Biochemist: The target is N-acetylglutamate synthase, with this sequence: MSKNSEVSSSAVFGYKQEGSIITCAYRDSSIISGHLIGLVENDGSINMRYHQINANGELMTGICNSTPEIMLNGKIRLHEKWQWTSGNLSKGTSVLEEI

The starting nanobody, numbered sequentially along its chain, is: QVQLVESGGGLVQAGDSLRLSCAASGRTSDIFAVAWFRQAPGKEREFVAAIFWGGDITYYADSVRGRFTISKDNAKNTVNLRMNSLKSEDTAIYYCAARRNFLLGAFNDEGNYDYWGQGTQVTVSS

This is the structural model for those sequences.
């Protein structure tokens, strides 16, 4: 549901990091409440788990693995591969860029 | 809690090669990435190159791409900078810096680095 530009802005604002642990709490028009937790590996990849309540009140869960790339301006681009672990179990990819 | 010690600087001729080393000690599990910065007399400190502590991802300033190679020696907890085809413009104090587990924040911005060495002088004469 989110547009690419909104996703990029959300990625910059949403993540908190403590050591190798990343967390994020999020919401939007299709997500009443969402959370993720992840581990940053030594090579910069992130292994994440997320769960959220959608606009229909359903609890959804998923996994996401991301790999980093350093852009020419020195900022990070994340290439994400995600899969729902509930519902229809669909998969997808996305790209998040630091503003 | 992390100490960085640079070595390998010196006086060389233009066209020569030189290898800098950055030895890390202390709580090295805090290190996400290591970078080299340099500062020439009268100039601002500038980014040279960075490498992830646990992987092979590297990033170079345009001015050194193709001439400098950053690498990591896991056995010695060191990061090396091999500098080939040196020019007089490469004369500077070279600093090793390390950043903690911060995924976001530009790798060429010195403000994103938490630990710094004292620096080692590289002088390139013509």
């Amino acid at each position: 549901m989110s547009k690419n530009s909104e996703v990029s802005s959300s990625a910059v604002f949403g993540y908190k990091q403590e050591g190798s642990i990343i967390t994020c709490a999020y919401r939007d028009s299709s997500i009443i409440s969402g959370h993720l937790i992840g581990l940053v590996e030594n090579d910069g990849s992130i292994n994440m788990r997320y769960h959220q309540i959608n606009a229909n009140g359903e609890l959804m869960t998923g996994i996401c693995n991301s790999t980093p790339e350093i852009m020419l301006n020195g900022k990070i681009r994340l290439h994400e591969k995600w899969q729902w672990t509930s519902g229809n179990l669909s998969k997808g990819t996305s790209v998040l860029e630091e503003i | 809690q992390v100490q960085l010690v640079e070595s390998g600087g010196g006086l060389v001729q233009a066209g020569d090669s030189l290898r800098l080393s950055c030895a890390a000690s202390g709580r090295t599990s805090d290190i996400f990435a290591v970078a080299w910065f340099r500062q020439a007399p009268g100039k601002e400190r500038e980014f040279v190159a960075a490498i992830f502590w646990g992987g092979d991802i590297t990033y170079y300033a345009d001015s050194v791409r193709g001439r400098f190679t950053i690498s990591k020696d896991n056995a010695k907890n060191t990061v090396n900078l091999r500098m080939n085809s040196l020019k007089s413009e490469d004369t500077a104090i070279y600093y090793c810096a390390a950043r903690r587990n911060f995924l976001l924040g530009a790798f060429n911005d010195e403000g994103n680095y938490d630990y710094w060495g004292q620096g080692t002088q590289v002088t390139v004469s013509s």

Structural biologist: The structures and binding effects here are all predictions, so experiments might show something different.

Biochemist: The first trial makes Phe52Tyr/Ile57Glu in the binder's CDR2. Is predicted binding tighter or looser?

Structural biologist: Far looser. Both original residues rest against target Pro68 and Ile70, and Phe52 also meets target Asp43 and Gly44. The variant has no reliable bound structure. A charge and a hydroxyl probably suit this nonpolar patch poorly, though I can't separate their effects. The starting design remains the template, meaning the best so far.

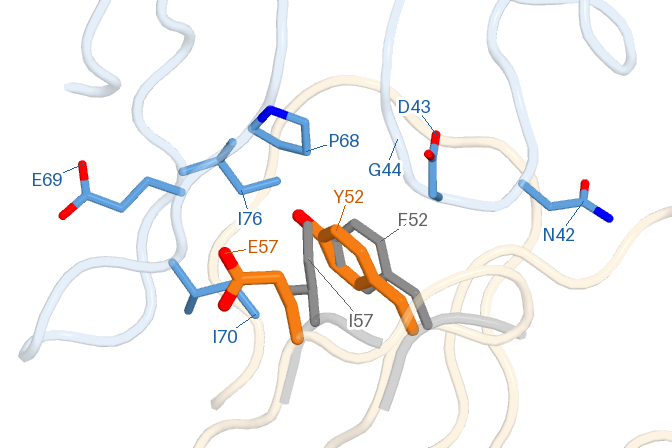
Phe52Tyr/Ile57Glu, with old side chains in gray, new ones in orange, and target residues including Pro68 and Ile70 in blue. These views use one predicted model apiece and draw its polar contacts as dashes; the discussion ignores those that don't recur across predictions.

Biochemist: Does Asn101Pro/Ala106Ser, in CDR3, enhance predicted affinity over the template?

Structural biologist: No, it's comparable, so the template stays. Pro101 keeps the backbone hydrogen bond to target Gln17, which suggests the asparagine side chain is dispensable. Position 106 trades packing against target Gly74 for a hydrogen bond to the target's Asn73 backbone, and binder Phe102 settles against Gln17.

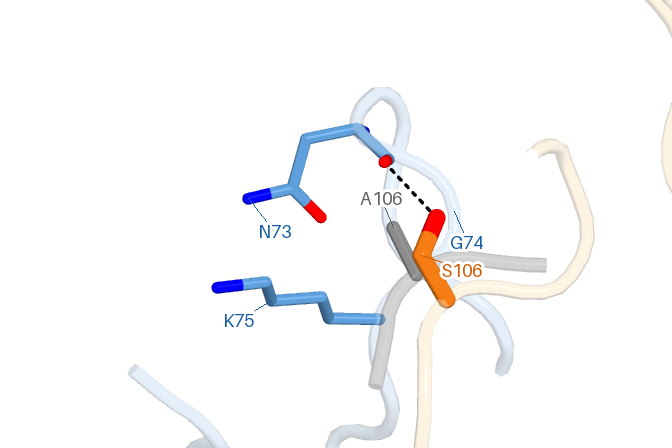
Ala106Ser beside target Asn73, Gly74 and Lys75.

Biochemist: Does Asn101Tyr/Gly105Asn make the modelled association less stable?

Structural biologist: Yes, much less. In the template, the backbones of these CDR3 residues hydrogen-bond to target Gln17 and Glu98, respectively. The variant can't be placed with confidence. The loop may need glycine's small size or flexibility, but the bulky tyrosine could also be responsible.

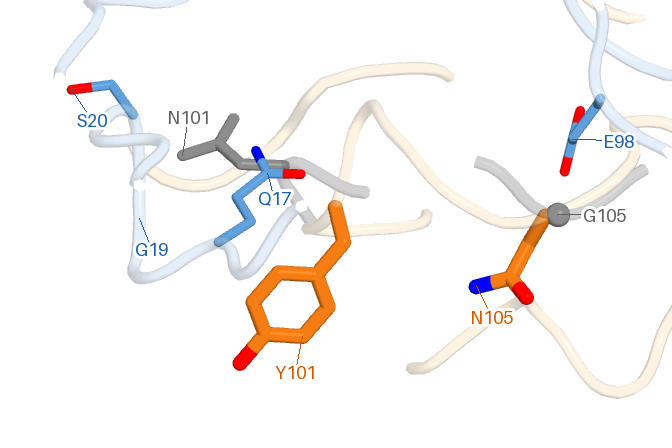
Asn101Tyr/Gly105Asn laid onto the template's pose, near target Gln17 and Glu98.

Biochemist: What's the predicted effect of Phe102Leu on binding?

Structural biologist: Positive. This CDR3 phenylalanine only grazes target Gln17, whereas leucine makes a backbone hydrogen bond to it and packs against target Gly44. A smaller, still hydrophobic side chain seems to let the loop seat better. This becomes the template.

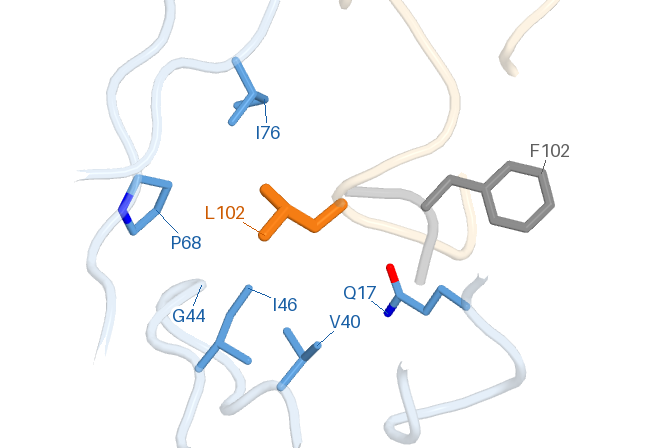
Phe102Leu with target Gln17, Val40, Gly44 and Ile46.

Biochemist: Should we expect tighter or looser binding after Tyr59Val/Phe107Tyr?

Structural biologist: Looser. Tyr59 in CDR2 lies against target Ile70, Leu72 and Gly74, hydrogen-bonding to the backbones of the latter two. Valine keeps only the Ile70 contact. In CDR3, Tyr107 preserves phenylalanine's packing with target Ile70 and Ile76 and its backbone bond to Gly74. The loss at 59 is therefore the likelier cause, though it isn't isolated.

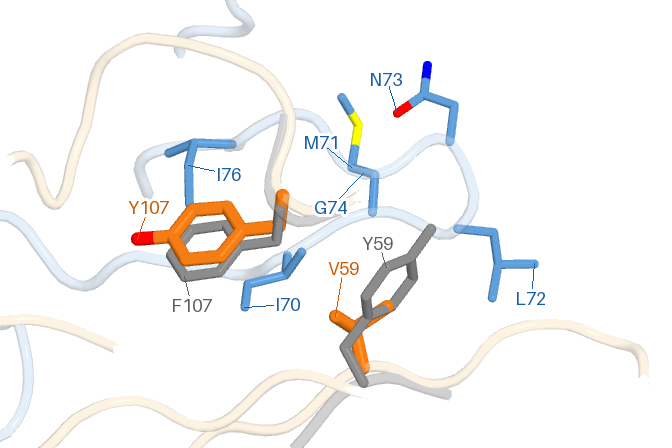
Tyr59Val/Phe107Tyr with target Ile70, Leu72, Gly74 and Ile76.

Biochemist: Does Phe32Asp/Asn108Ser show enhanced computed affinity?

Structural biologist: No, greatly diminished. In the template, Phe32 of CDR1 touches target Val40, and Asn108 of CDR3 hydrogen-bonds to the target's Asn73 backbone. No dependable complex emerges for the variant. Aspartate would put a charge beside a hydrophobic residue, and serine may be too short to keep the bond.

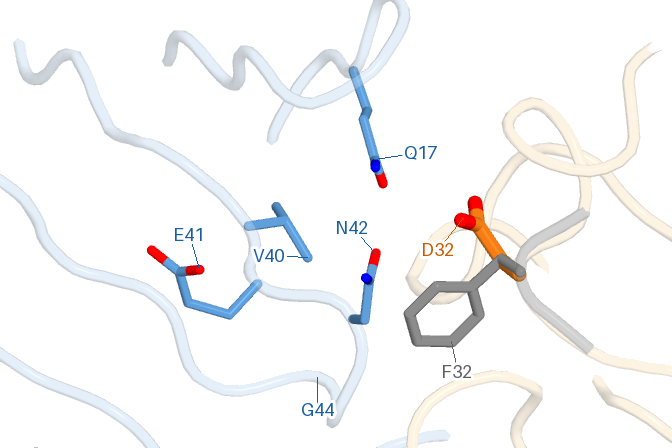
Phe32Asp laid onto the template's pose, near target Val40, Asn42 and Gly44.

Biochemist: Is Leu102Pro/Phe107Trp predicted to destabilize the association?

Structural biologist: Yes, severely. Binder Leu102 and Phe107 each combine packing with a backbone hydrogen bond, to target Gln17 and Gly74 respectively. The variant's placement is uncertain. Proline restricts the backbone and lacks an amide hydrogen, while tryptophan may crowd target Ile70 and Ile76, so either could unseat CDR3.

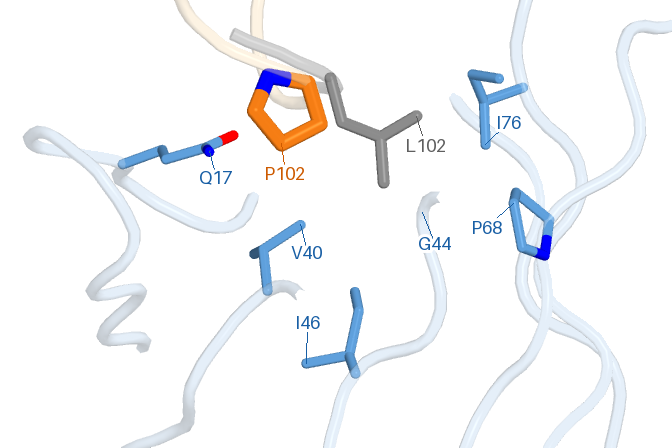
Leu102Pro laid onto the template's pose, near target Gln17, Gly44 and Ile46.

Biochemist: What's the modelled effect of Phe52Val/Ala106Tyr on binding?

Structural biologist: Neutral, and the template is unchanged. Valine gives up the ring's packing against target Asp43, Gly44, Pro68 and Ile70, leaving only glancing contacts. Tyr106 extends alanine's contact with target Gly74 to Asn73 and Lys75, while binder Gly105 loses its bond to target Glu98. Gains and losses may cancel.

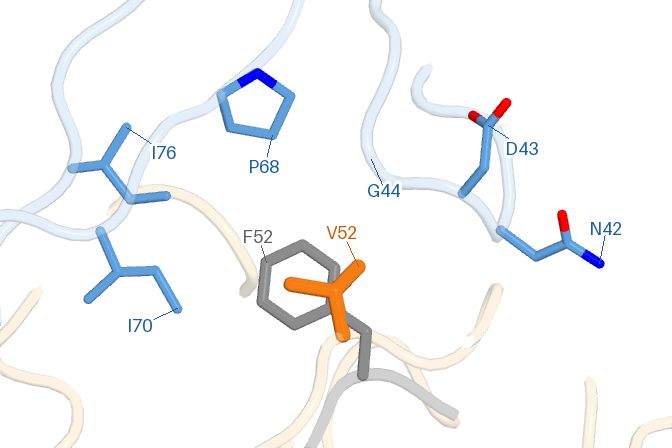
Phe52Val with target Asp43, Gly44, Pro68 and Ile70.

Biochemist: Is predicted binding tighter or looser with Ala106Gly/Asn108Pro?

Structural biologist: Looser. Without its methyl group, binder position 106 hardly reaches target Gly74. Pro108 does pack there, but it forfeits asparagine's hydrogen bond to the target's Asn73 backbone. The new contact apparently doesn't make up for what is lost.

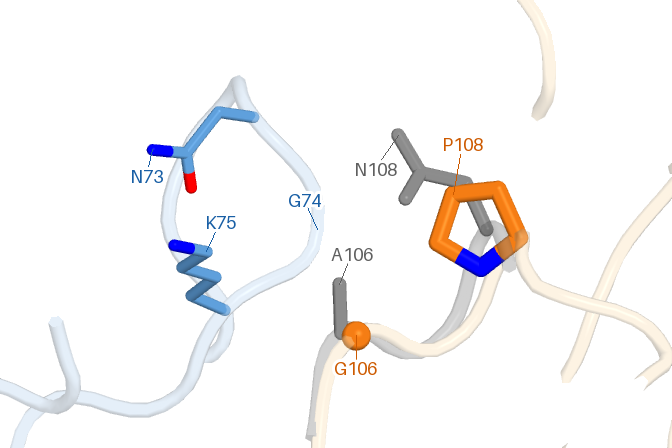
Ala106Gly/Asn108Pro beside target Asn73, Gly74 and Lys75.

Biochemist: Does Phe32Gln/Leu102Arg enhance the expected affinity?

Structural biologist: No, it's sharply diminished. Gln32 only brushes target Val40, where phenylalanine packs, and Arg102 loses both the backbone bond to target Gln17 and the packing with Gly44. Binder Ala106 also loses target Gly74. Binder Asn101 gains hydrogen bonds to target Gln17 and Ser20, and binder Leu104 meets target Glu98, but these seem a poor exchange for nonpolar packing.

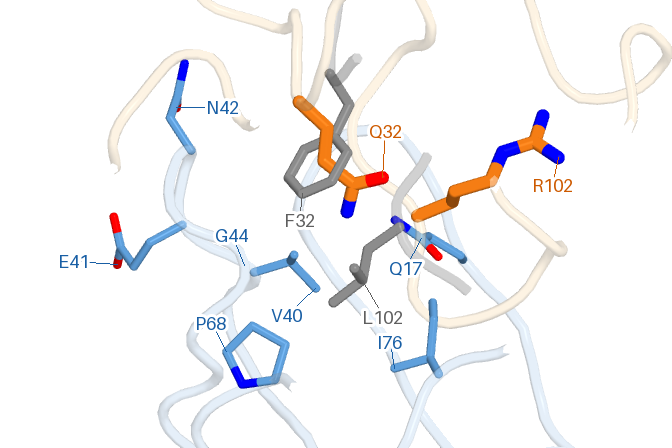
Phe32Gln/Leu102Arg with target Gln17, Val40, Asn42 and Gly44.

Biochemist: Does Leu102Val/Asn108Leu make the computed complex less stable?

Structural biologist: Yes, far less. The template's hydrogen bonds from these positions, to target Gln17 and Asn73, can't be followed in the variant because it has no trustworthy pose. Valine is shorter than leucine and branches closer to the backbone, which may spoil the fit, and a leucine side chain at 108 can't hydrogen-bond.

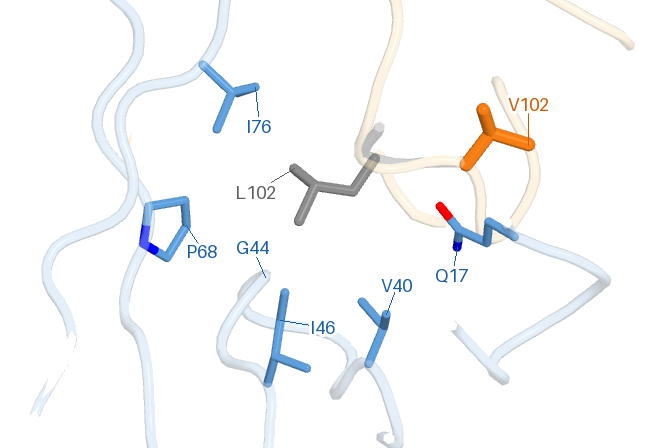
Leu102Val with target Gln17, Val40, Gly44 and Ile46.

Biochemist: How is Gly55Tyr predicted to affect binding?

Structural biologist: Negatively. Gly55 in CDR2 has no consistent contact with the target, and tyrosine adds packing against target Asp43, so the contacts don't explain the result. Perhaps the loop depends on a backbone shape that glycine adopts more easily.

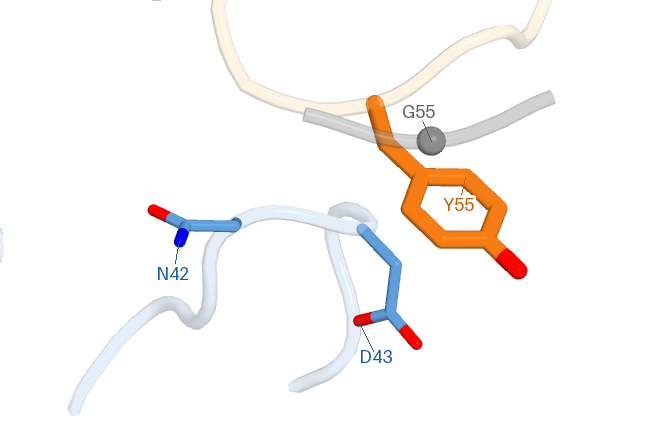
Gly55Tyr beside target Asn42 and Asp43.

Biochemist: Tighter or looser in the predictions after Tyr59Ile/Leu104Phe?

Structural biologist: Much looser. Like valine, isoleucine at 59 keeps target Ile70 but loses the packing and hydrogen bonds with Leu72 and Gly74. In CDR3, Leu104 merely skims target Glu98, while phenylalanine lies against target Tyr15, Lys16 and Gln17. Losing Tyr59 again looks costly, though the new ring may do harm too.

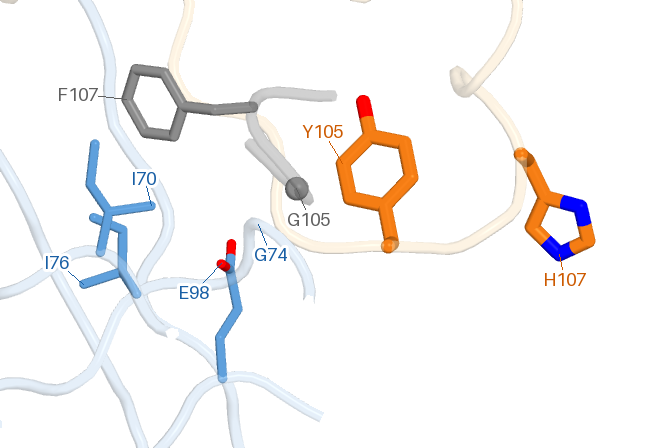
Gly105Tyr/Phe107His laid onto the template's pose, near target Ile70, Gly74, Ile76 and Glu98.

Biochemist: Does Gly105Tyr/Phe107His, the trial just before that one and on the same template, enhance predicted affinity?

Structural biologist: No, it's greatly diminished. Binder Gly105 bonds through its backbone to target Glu98, and binder Phe107 covers target Ile70 and Ile76. The variant finds no convincing arrangement. There may be little room for a ring at 105, and histidine is a more polar partner for those isoleucines.

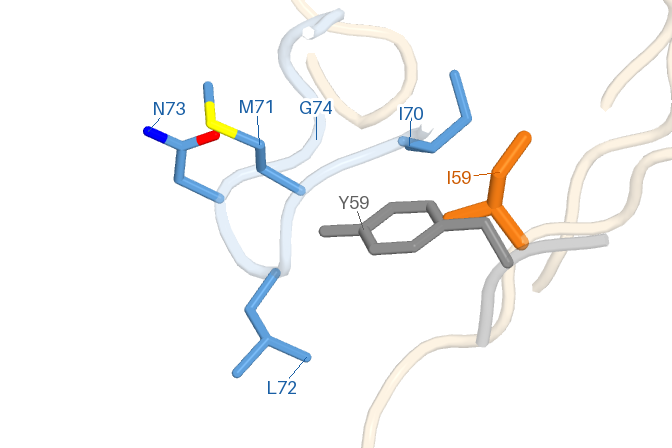
Tyr59Ile with target Ile70, Leu72 and Gly74.

Biochemist: Does Asn101Leu/Gly111Arg make the modelled association less stable?

Structural biologist: No, it becomes more stable, and both CDR3 replacements enter the template. Before the change, Asn101 packs against target Gln17, and leucine reaches target Gly19 as well. Neither glycine nor arginine at 111 makes a lasting target contact. The extra packing is a plausible cause, but an indirect contribution from arginine remains possible.

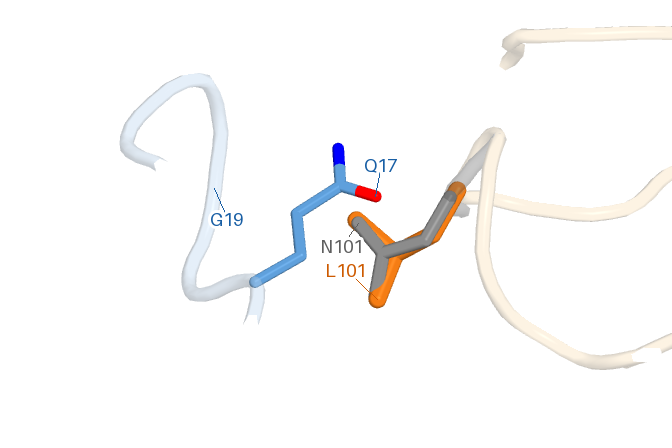
Asn101Leu beside target Gln17 and Gly19.

Biochemist: What's the expected effect of Leu103Phe/Leu104Ser on binding?

Structural biologist: Positive, so this becomes the template. Leu103 in CDR3 touches target Tyr15 and Ile22. Phenylalanine keeps those contacts and the backbone bond to target Gln17, and adds target Ile46, Ile76 and Leu78. Ser104 gives up leucine's faint contact with target Glu98, and binder Gly105 loses its bond there. Better filling of a hydrophobic pocket probably outweighs those losses, although neither replacement is tested alone.

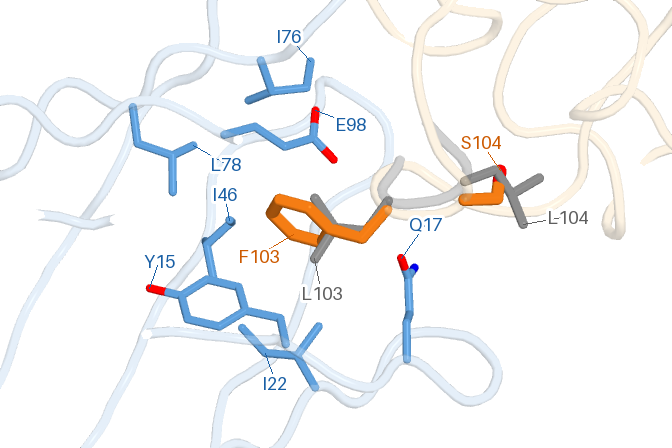
Leu103Phe/Leu104Ser with target Tyr15, Ile22, Ile46, Ile76, Leu78 and Glu98.

Biochemist: Is computed binding tighter or looser after Phe103Trp/Gly105Val?

Structural biologist: Far looser. In the template, Phe103 sits among those hydrophobic target residues, and Gly105 only just reaches target Glu98. The variant can't be positioned reliably. Tryptophan may overfill the pocket, or valine may distort the loop.

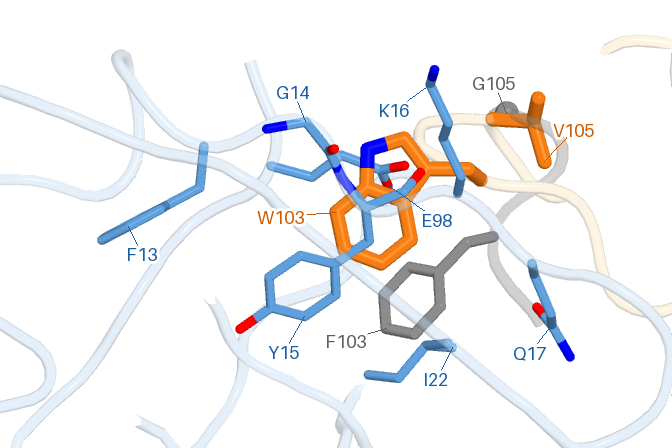
Phe103Trp/Gly105Val laid onto the template's pose, near target Tyr15, Gln17, Ile22 and Glu98.

Biochemist: Which design is best overall?

Structural biologist: The one carrying Asn101Leu/Phe102Leu/Leu103Phe/Leu104Ser/Gly111Arg. It is predicted to bind far better than the start, with a confidently modelled interface. Its sequence is: QVQLVESGGGLVQAGDSLRLSCAASGRTSDIFAVAWFRQAPGKEREFVAAIFWGGDITYYADSVRGRFTISKDNAKNTVNLRMNSLKSEDTAIYYCAARRLLFSGAFNDERNYDYWGQGTQVTVSS

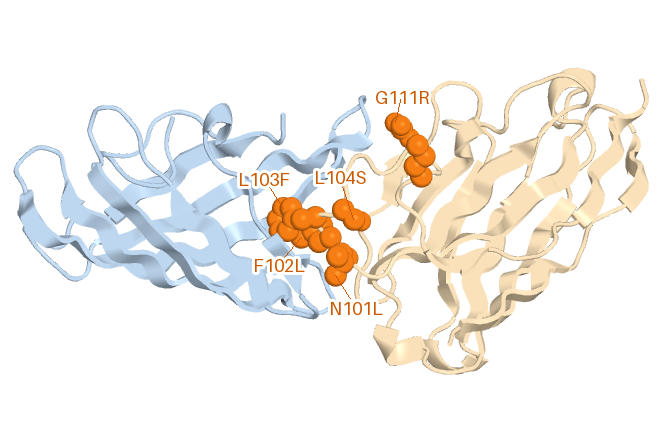
The whole final complex, with the target pale blue, the binder pale orange, and side chains that differ from the start as orange spheres.

Biochemist: So what does this target want from a binder?

Structural biologist: The predictions favor well-fitted hydrophobic side chains, supported by hydrogen bonds involving the backbone. In the final CDR3, Leu102 packs against target Val40, Gly44, Ile46 and Ile76, and Phe103 against target Tyr15, Ile22, Ile46, Ile76 and Leu78. Both backbones bond to target Gln17, which binder Leu101 also touches. Binder Phe107 covers target Ile70 and Ile76.

The target's Leu72 to Gly74 stretch offers backbone hydrogen bonds, which favors keeping binder Tyr59 and Asn108. Binder Phe32, Phe52 and Ile57 supply further nonpolar packing, although valine at 52 is tolerated alongside tyrosine at 106.

The predictions argue against putting charged or polar residues at those packing positions, enlarging 103 or 107 to tryptophan, or replacing binder Gly55 or Gly105. Apart from Gly55, those warnings come from paired replacements, so each is tentative.